The target is a plasmid stabilization protein from Flavobacteriales.

Target sequence: MKREVVITPRAKMEVEEIFNYLETKWNNEVKRKFSNKINSTIQLIVENPELFPISSINKKIRKVVISKQTSLFYHYNIKHIVIVSVFDTRQNPNKLKDLK

Starting nanobody, numbered sequentially along the chain: DVQLVESGGGLVQPGGSLRLSCAASGFTFSDYAMGWFRQAPGKEREFIGAIFPSGGFPFYAVSEWGRFTISRDNSKNTLYLQMNSLRPEDTAVYYCAANRGVSITGKGSYDYWGQGTLVTVSS

A model of the two together, with the target as the first chain:
Amino acid sequence: MKREVVITPRAKMEVEEIFNYLETKWNNEVKRKFSNKINSTIQLIVENPELFPISSINKKIRKVVISKQTSLFYHYNIKHIVIVSVFDTRQNPNKLKDLK
Amino acid sequence: DVQLVESGGGLVQPGGSLRLSCAASGFTFSDYAMGWFRQAPGKEREFIGAIFPSGGFPFYAVSEWGRFTISRDNSKNTLYLQMNSLRPEDTAVYYCAANRGVSITGKGSYDYWGQGTLVTVSS
């Protein structure tokens, strides 16, 4: 049985902020390309949740770089892939210490 | 009283295209993530994809993605599914659903469901 994908309220808000930024400062084509990258990344995680390295800040949370400016953070269990954050990792990495 | 009404289903030949619509009423459409599911004869209802309330992020199930495109128009309270390069295995009843929860792919997180529209892919 495939794991369900859960997107936390924090991750949902962060993704919507990124897409609003891309639409406002760039265009729909840039937004579409970023959407495709997130989708393909999540598909890789669903197929193999251990594919990406454990983050240095939280031993349960794994990190995948999805673009030069943006990384996706997740954990998983037997039933769920939980996307806990999507943001620019060049910001303060201590923000990850509050992830659940 | 909440209603989700799918339309646009029908008979289409393999390789063809079809656009499904889902008209929503009775709730604040823009507050909900919207999803598409399908159920082939004798199978469980399976997740196809969903789109965030703002319309900015469509998310698709693993499999042959690139053929289906989800979009929404919040000014018309309408959800869409564009299906291209259709195959006989795409034959199913297609359902739209509304979700305020956190699980995007789990059918148990969807609060409201349409009655479905039949898509048949056959020569």

All structures and outcomes here are computed predictions, untested by experiment.

## Candidate 1

What does P58H/T105W do to the starting nanobody? The calculation strongly disfavors it. Originally, the backbone of P58 in CDR2 hydrogen-bonds to target N39, while T105 in CDR3 rests against target V5 and hydrogen-bonds to its backbone. The mutant cannot be placed reliably on the target. Either larger side chain might crowd the interface.

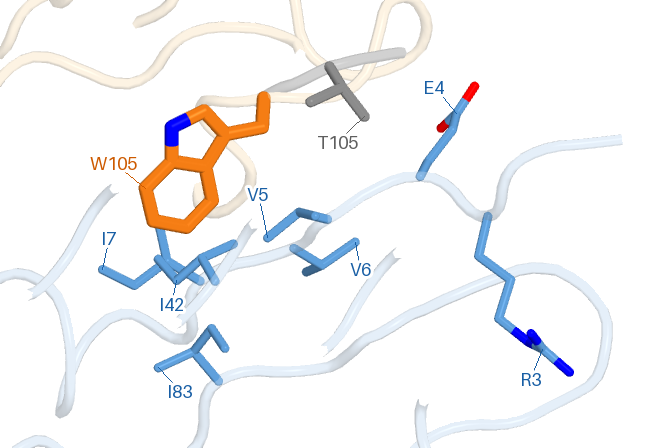
T105W near target E4, V5 and V6, with the old side chain gray, the new one orange and target residues blue. Each close-up shows one of several predicted models, with close polar atoms joined by dashes; some don't hold up in repeat predictions, and the text doesn't count them.

## Candidate 2

How does F52E/V102W fare? It is predicted to be highly deleterious. Binder F52 in CDR2 lies against target I7, K12, V15 and E16. Binder V102 in CDR3 touches target V6 and P9 and shares a backbone hydrogen bond with I7. After mutation, no dependable binding mode emerges. A carboxylate in a partly nonpolar site beside target E16 is a plausible cause, though the tryptophan may contribute.

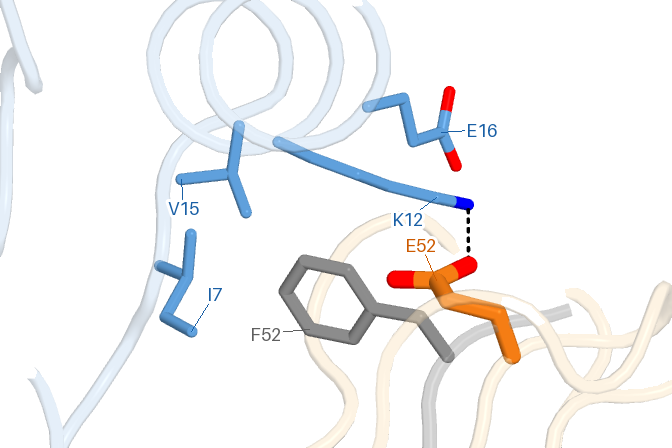
F52E with target I7, K12, V15 and E16.

## Candidate 3

What follows from G56I in CDR2? The modelled interaction gets weaker. Glycine only grazes target F19 and K31, whereas isoleucine presses against F19. The added contact does not explain the loss; perhaps the loop needs glycine's backbone freedom.

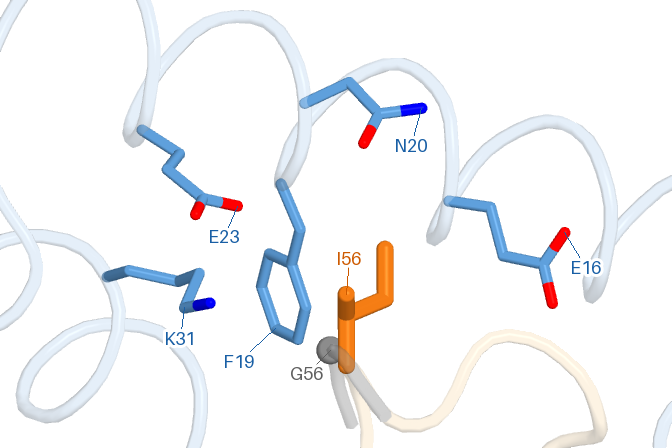
G56I with target E16, F19 and K31.

## Candidate 4

Does V102A change the prediction? It comes out about neutral and is not kept. Alanine gives up valine's contacts with target V6 and P9 but retains the backbone hydrogen bond with I7, and the backbone of binder G101 gains one to target K12. This suggests that the main chain matters more here than valine's methyl groups.

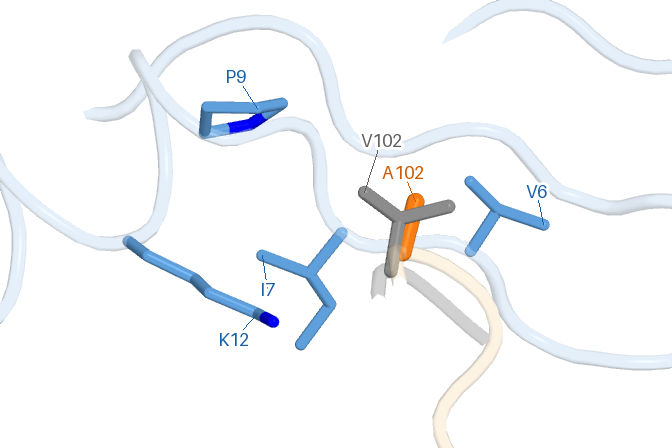
V102A with target V6, I7, P9 and K12.

## Candidate 5

What is the effect of P58K/T105M? The pair is computed to be unfavorable. Binder K58 only brushes target S35 and N39, losing the backbone hydrogen bond to N39. Binder M105 still touches target V5 but has no hydroxyl to offer its backbone. Binder F59 also trades contact with target V5 for N39. The lost hydrogen bonds may be the cost, but neither mutation is isolated.

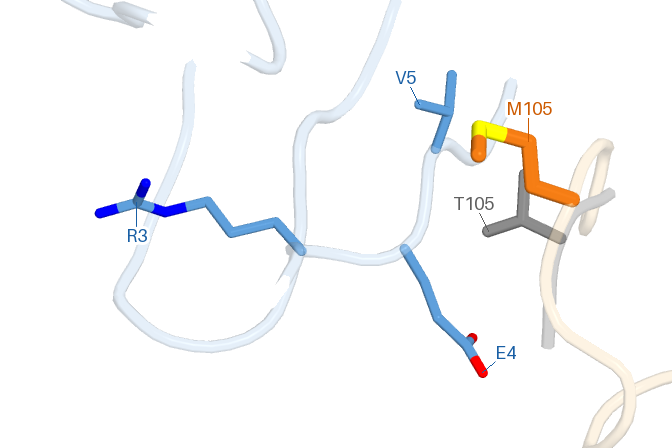
T105M with target R3, E4 and V5.

## Candidate 6

How is F59N, in CDR2, judged? The modelled interaction becomes far weaker. Phenylalanine sits against target V5 and I42, and with asparagine the nanobody finds no convincing position. A small polar amide probably cannot replace a ring covering these hydrophobic side chains.

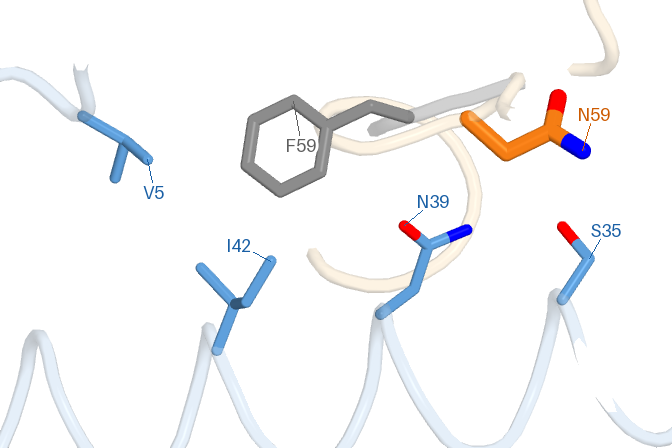
F59N with target V5, N39 and I42.

## Candidate 7

What happens with F52H/V102I? This candidate is heavily disfavored by the calculation. The complex becomes too uncertain to trace either the ring's former contacts around target I7 and V15 or valine's with target V6 and P9. Histidine is aromatic but smaller and more polar than phenylalanine, which may suit the site poorly. An effect of isoleucine cannot be excluded.

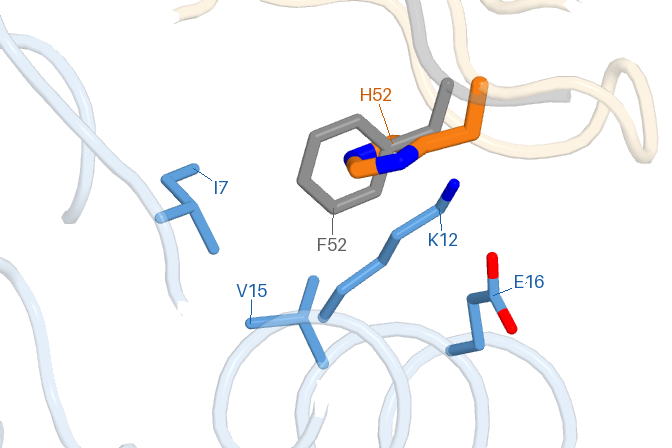
F52H with target I7, K12, V15 and E16.

## Candidate 8

What about F52Q alone? It is computed to be very unfavorable. With the ring gone from target I7, K12, V15 and E16, no reliable complex is predicted. Changing binder position 52 is therefore enough for a large predicted loss, probably because phenylalanine covers the nonpolar residues and the aliphatic stems of the charged ones.

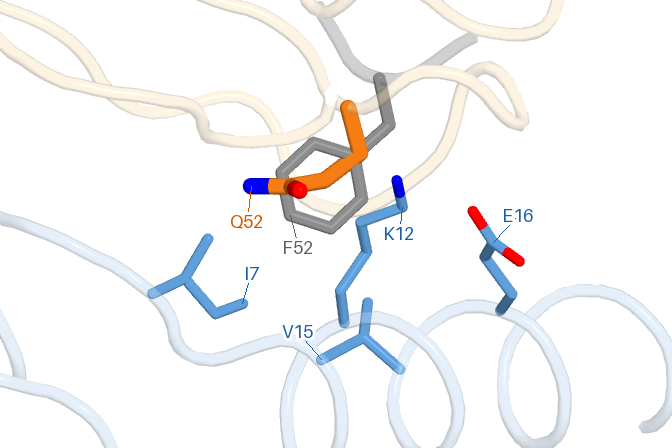
F52Q with target I7, K12, V15 and E16.

## Candidate 9

Where does N99L, in CDR3, leave the design? It is predicted to be beneficial and becomes the best design so far. Neither asparagine nor leucine makes lasting contact with the target. Elsewhere, binder W65 gains contact with target Q43, and binder I104 with the V5 residue of the target. The effect seems indirect, perhaps through the way CDR3 is supported.

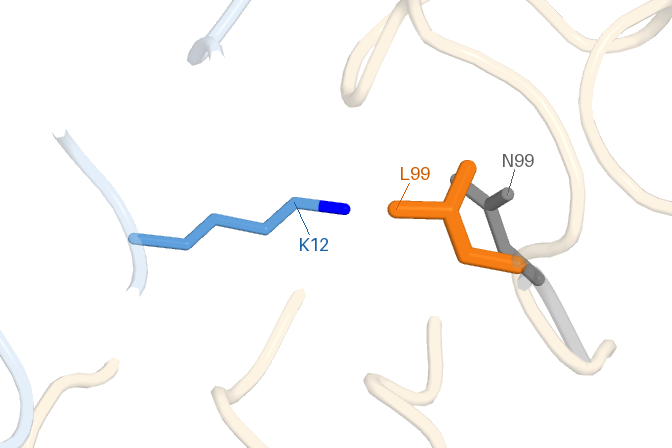
N99L with target K12.

## Candidate 10

What does adding T105S/G108D do? The modelled interaction is essentially unchanged, so only N99L carries forward. Serine keeps the hydrogen bond to the backbone of target V5 but loses threonine's packing there. Binder position 108, in CDR3, has no persistent target contact before or after, while binder W65 gains contacts with target N36 and N39. A hydroxyl may be the main requirement at position 105.

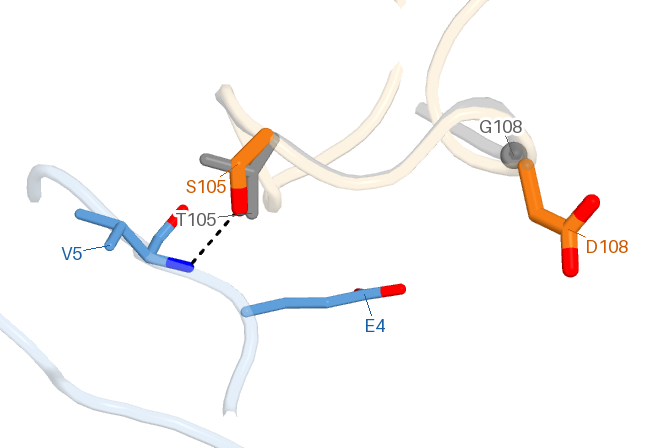
T105S/G108D with target E4 and V5.

## Candidate 11

How does S103N/G108R compare with the best design so far? The calculation favors it, and both mutations join N99L. Binder N103 in CDR3 preserves serine's hydrogen bond to target E4 and adds packing against V6. Binder V102 regains its contact with target P9 and its backbone bond with I7. Asparagine may fit the target strand better, but the arginine could also contribute despite making no steady contact.

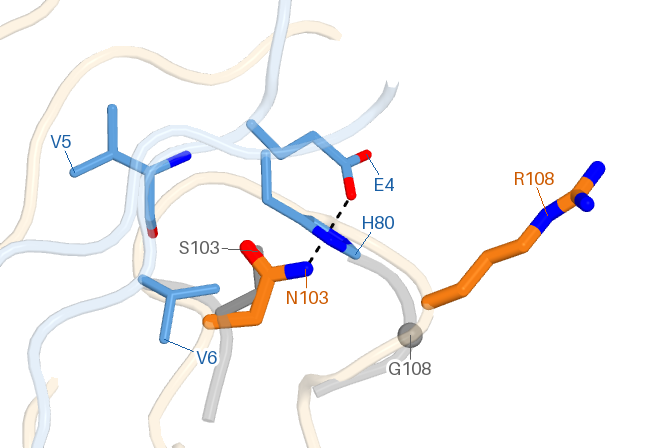
S103N/G108R with target E4, V5, V6 and H80.

## Candidate 12

What comes of V102G/T105S? The prediction is a much weaker interaction. Beforehand, binder V102 and T105 hydrogen-bond to the target backbone at I7 and V5; afterward, the nanobody's placement is unresolved. Since T105S is tolerated in candidate 10, glycine may be loosening the paired strand, although the background differs and V102G is not tested alone.

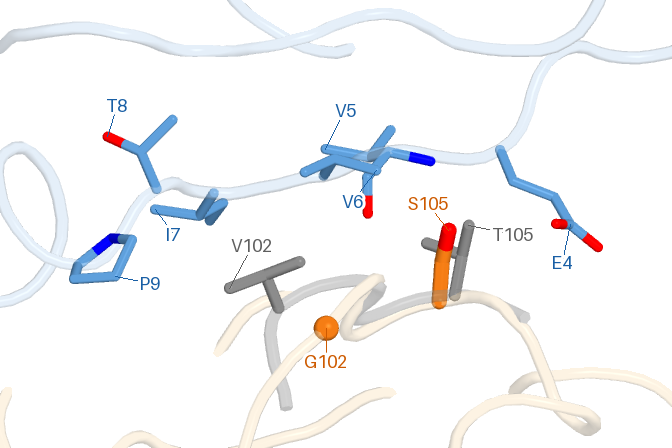
V102G/T105S laid onto the earlier design's pose, with target V5, V6, I7 and P9.

## Candidate 13

How does the design respond to F59P/I104V? The pair is predicted to be severely deleterious. In the best design so far, binder F59 touches target I42, while binder I104 pairs with the backbone of target V5 and leans on I7. The mutant yields no trustworthy arrangement. Both mutations remove hydrophobic surface, and proline may also distort CDR2.

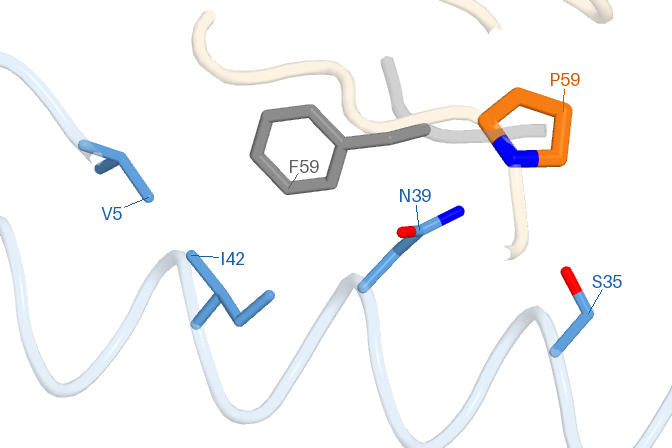
F59P with target V5, N39 and I42.

## Candidate 14

What is predicted for P53E/V102F? The result is roughly neutral, and neither mutation is retained. Binder E53 in CDR2 keeps proline's contact with target K12 and adds a salt bridge to it, but lies near the like charge of target E16, so attraction and repulsion may cancel. Binder F102 keeps the backbone bond with target I7 and contact with P9, losing V6.

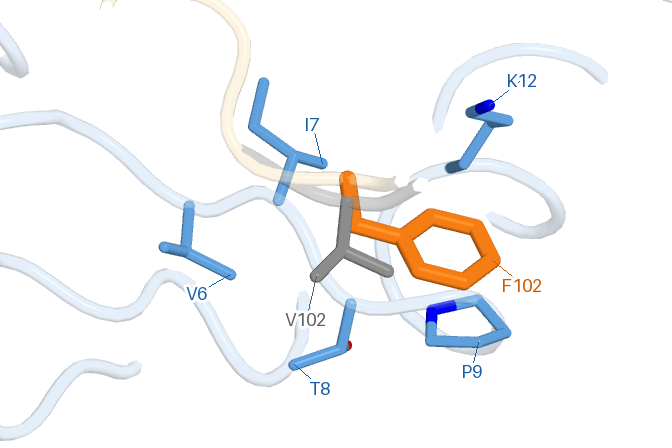
V102F with target V6, I7 and P9.

## Candidate 15

What does the calculation make of F52S/G101R? It strongly disfavors the pair. Before mutation, binder F52 covers the patch around target I7 and V15, and the backbone of binder G101 hydrogen-bonds to target K12. The mutant has no well-defined docking. Losing the ring could suffice, as F52Q suggests, so arginine's own effect is unknown.

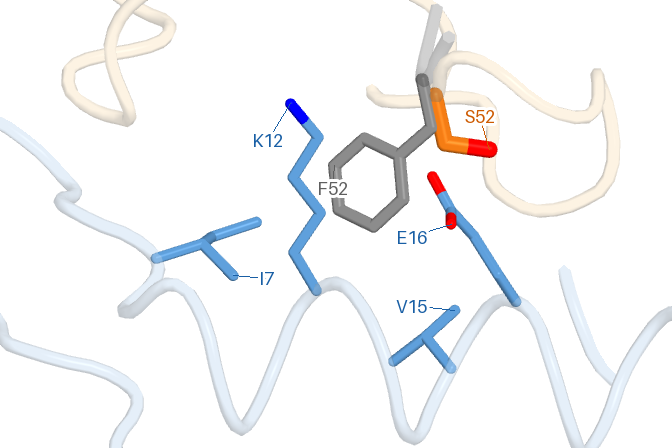
F52S with target I7, K12, V15 and E16.

## Candidate 16

What results from P58A/V102A? The modelled interaction gets stronger, and both mutations are kept. Binder A58 preserves the backbone hydrogen bond to target N39. Binder A102 preserves its own with target I7 while losing contact with V6 and P9, and binder F59 gains packing against target N39. V102A alone is neutral in an earlier background, which hints at a role for P58A without isolating it.

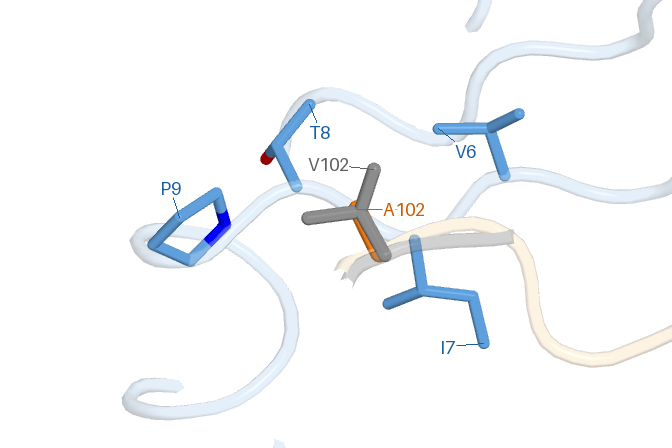
V102A with target V6, I7, T8 and P9.

## What the target wants

The best design overall carries P58A/N99L/V102A/S103N/G108R. Its interface is confidently modelled, and its predicted interaction is far stronger than that of the starting nanobody.

Final sequence: DVQLVESGGGLVQPGGSLRLSCAASGFTFSDYAMGWFRQAPGKEREFIGAIFPSGGFAFYAVSEWGRFTISRDNSKNTLYLQMNSLRPEDTAVYYCAALRGANITGKRSYDYWGQGTLVTVSS

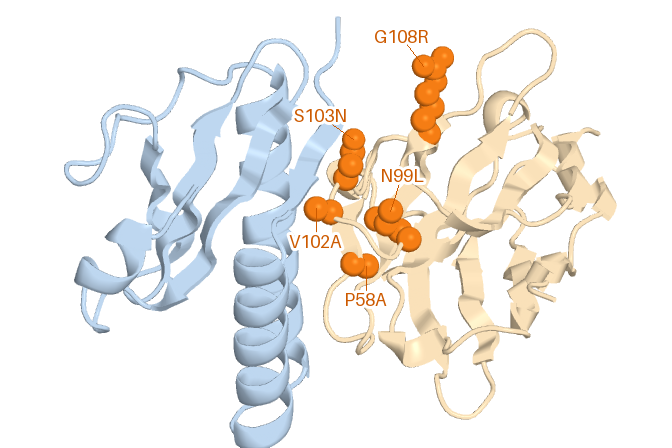
The whole final complex, with the target pale blue, the binder pale orange and side chains that differ from the start as orange spheres.

In CDR2, the predictions favor phenylalanine at binder position 52, against target I7, K12, V15 and E16, and at position 59, against target I42. Binder F57, never varied, covers target V15, F19 and I38. Alanine or proline at binder position 58 preserves the backbone hydrogen bond to target N39.

In CDR3, they favor backbone pairing of binder positions 102 and 104 with target I7 and V5. Alanine suffices at 102, while the favored design has a hydrogen-bonding asparagine at 103, a hydrophobic isoleucine at 104 and a small hydroxyl side chain at 105. Leucine at 99 appears to help indirectly, and R108 is favored only as tested, alongside N103.

The predictions argue against polar replacements for binder F52 or F59, and against isoleucine at 56. Large residues at 58 and 105, proline at 59 and glycine at 102 also merit caution, though that evidence comes only from paired mutations.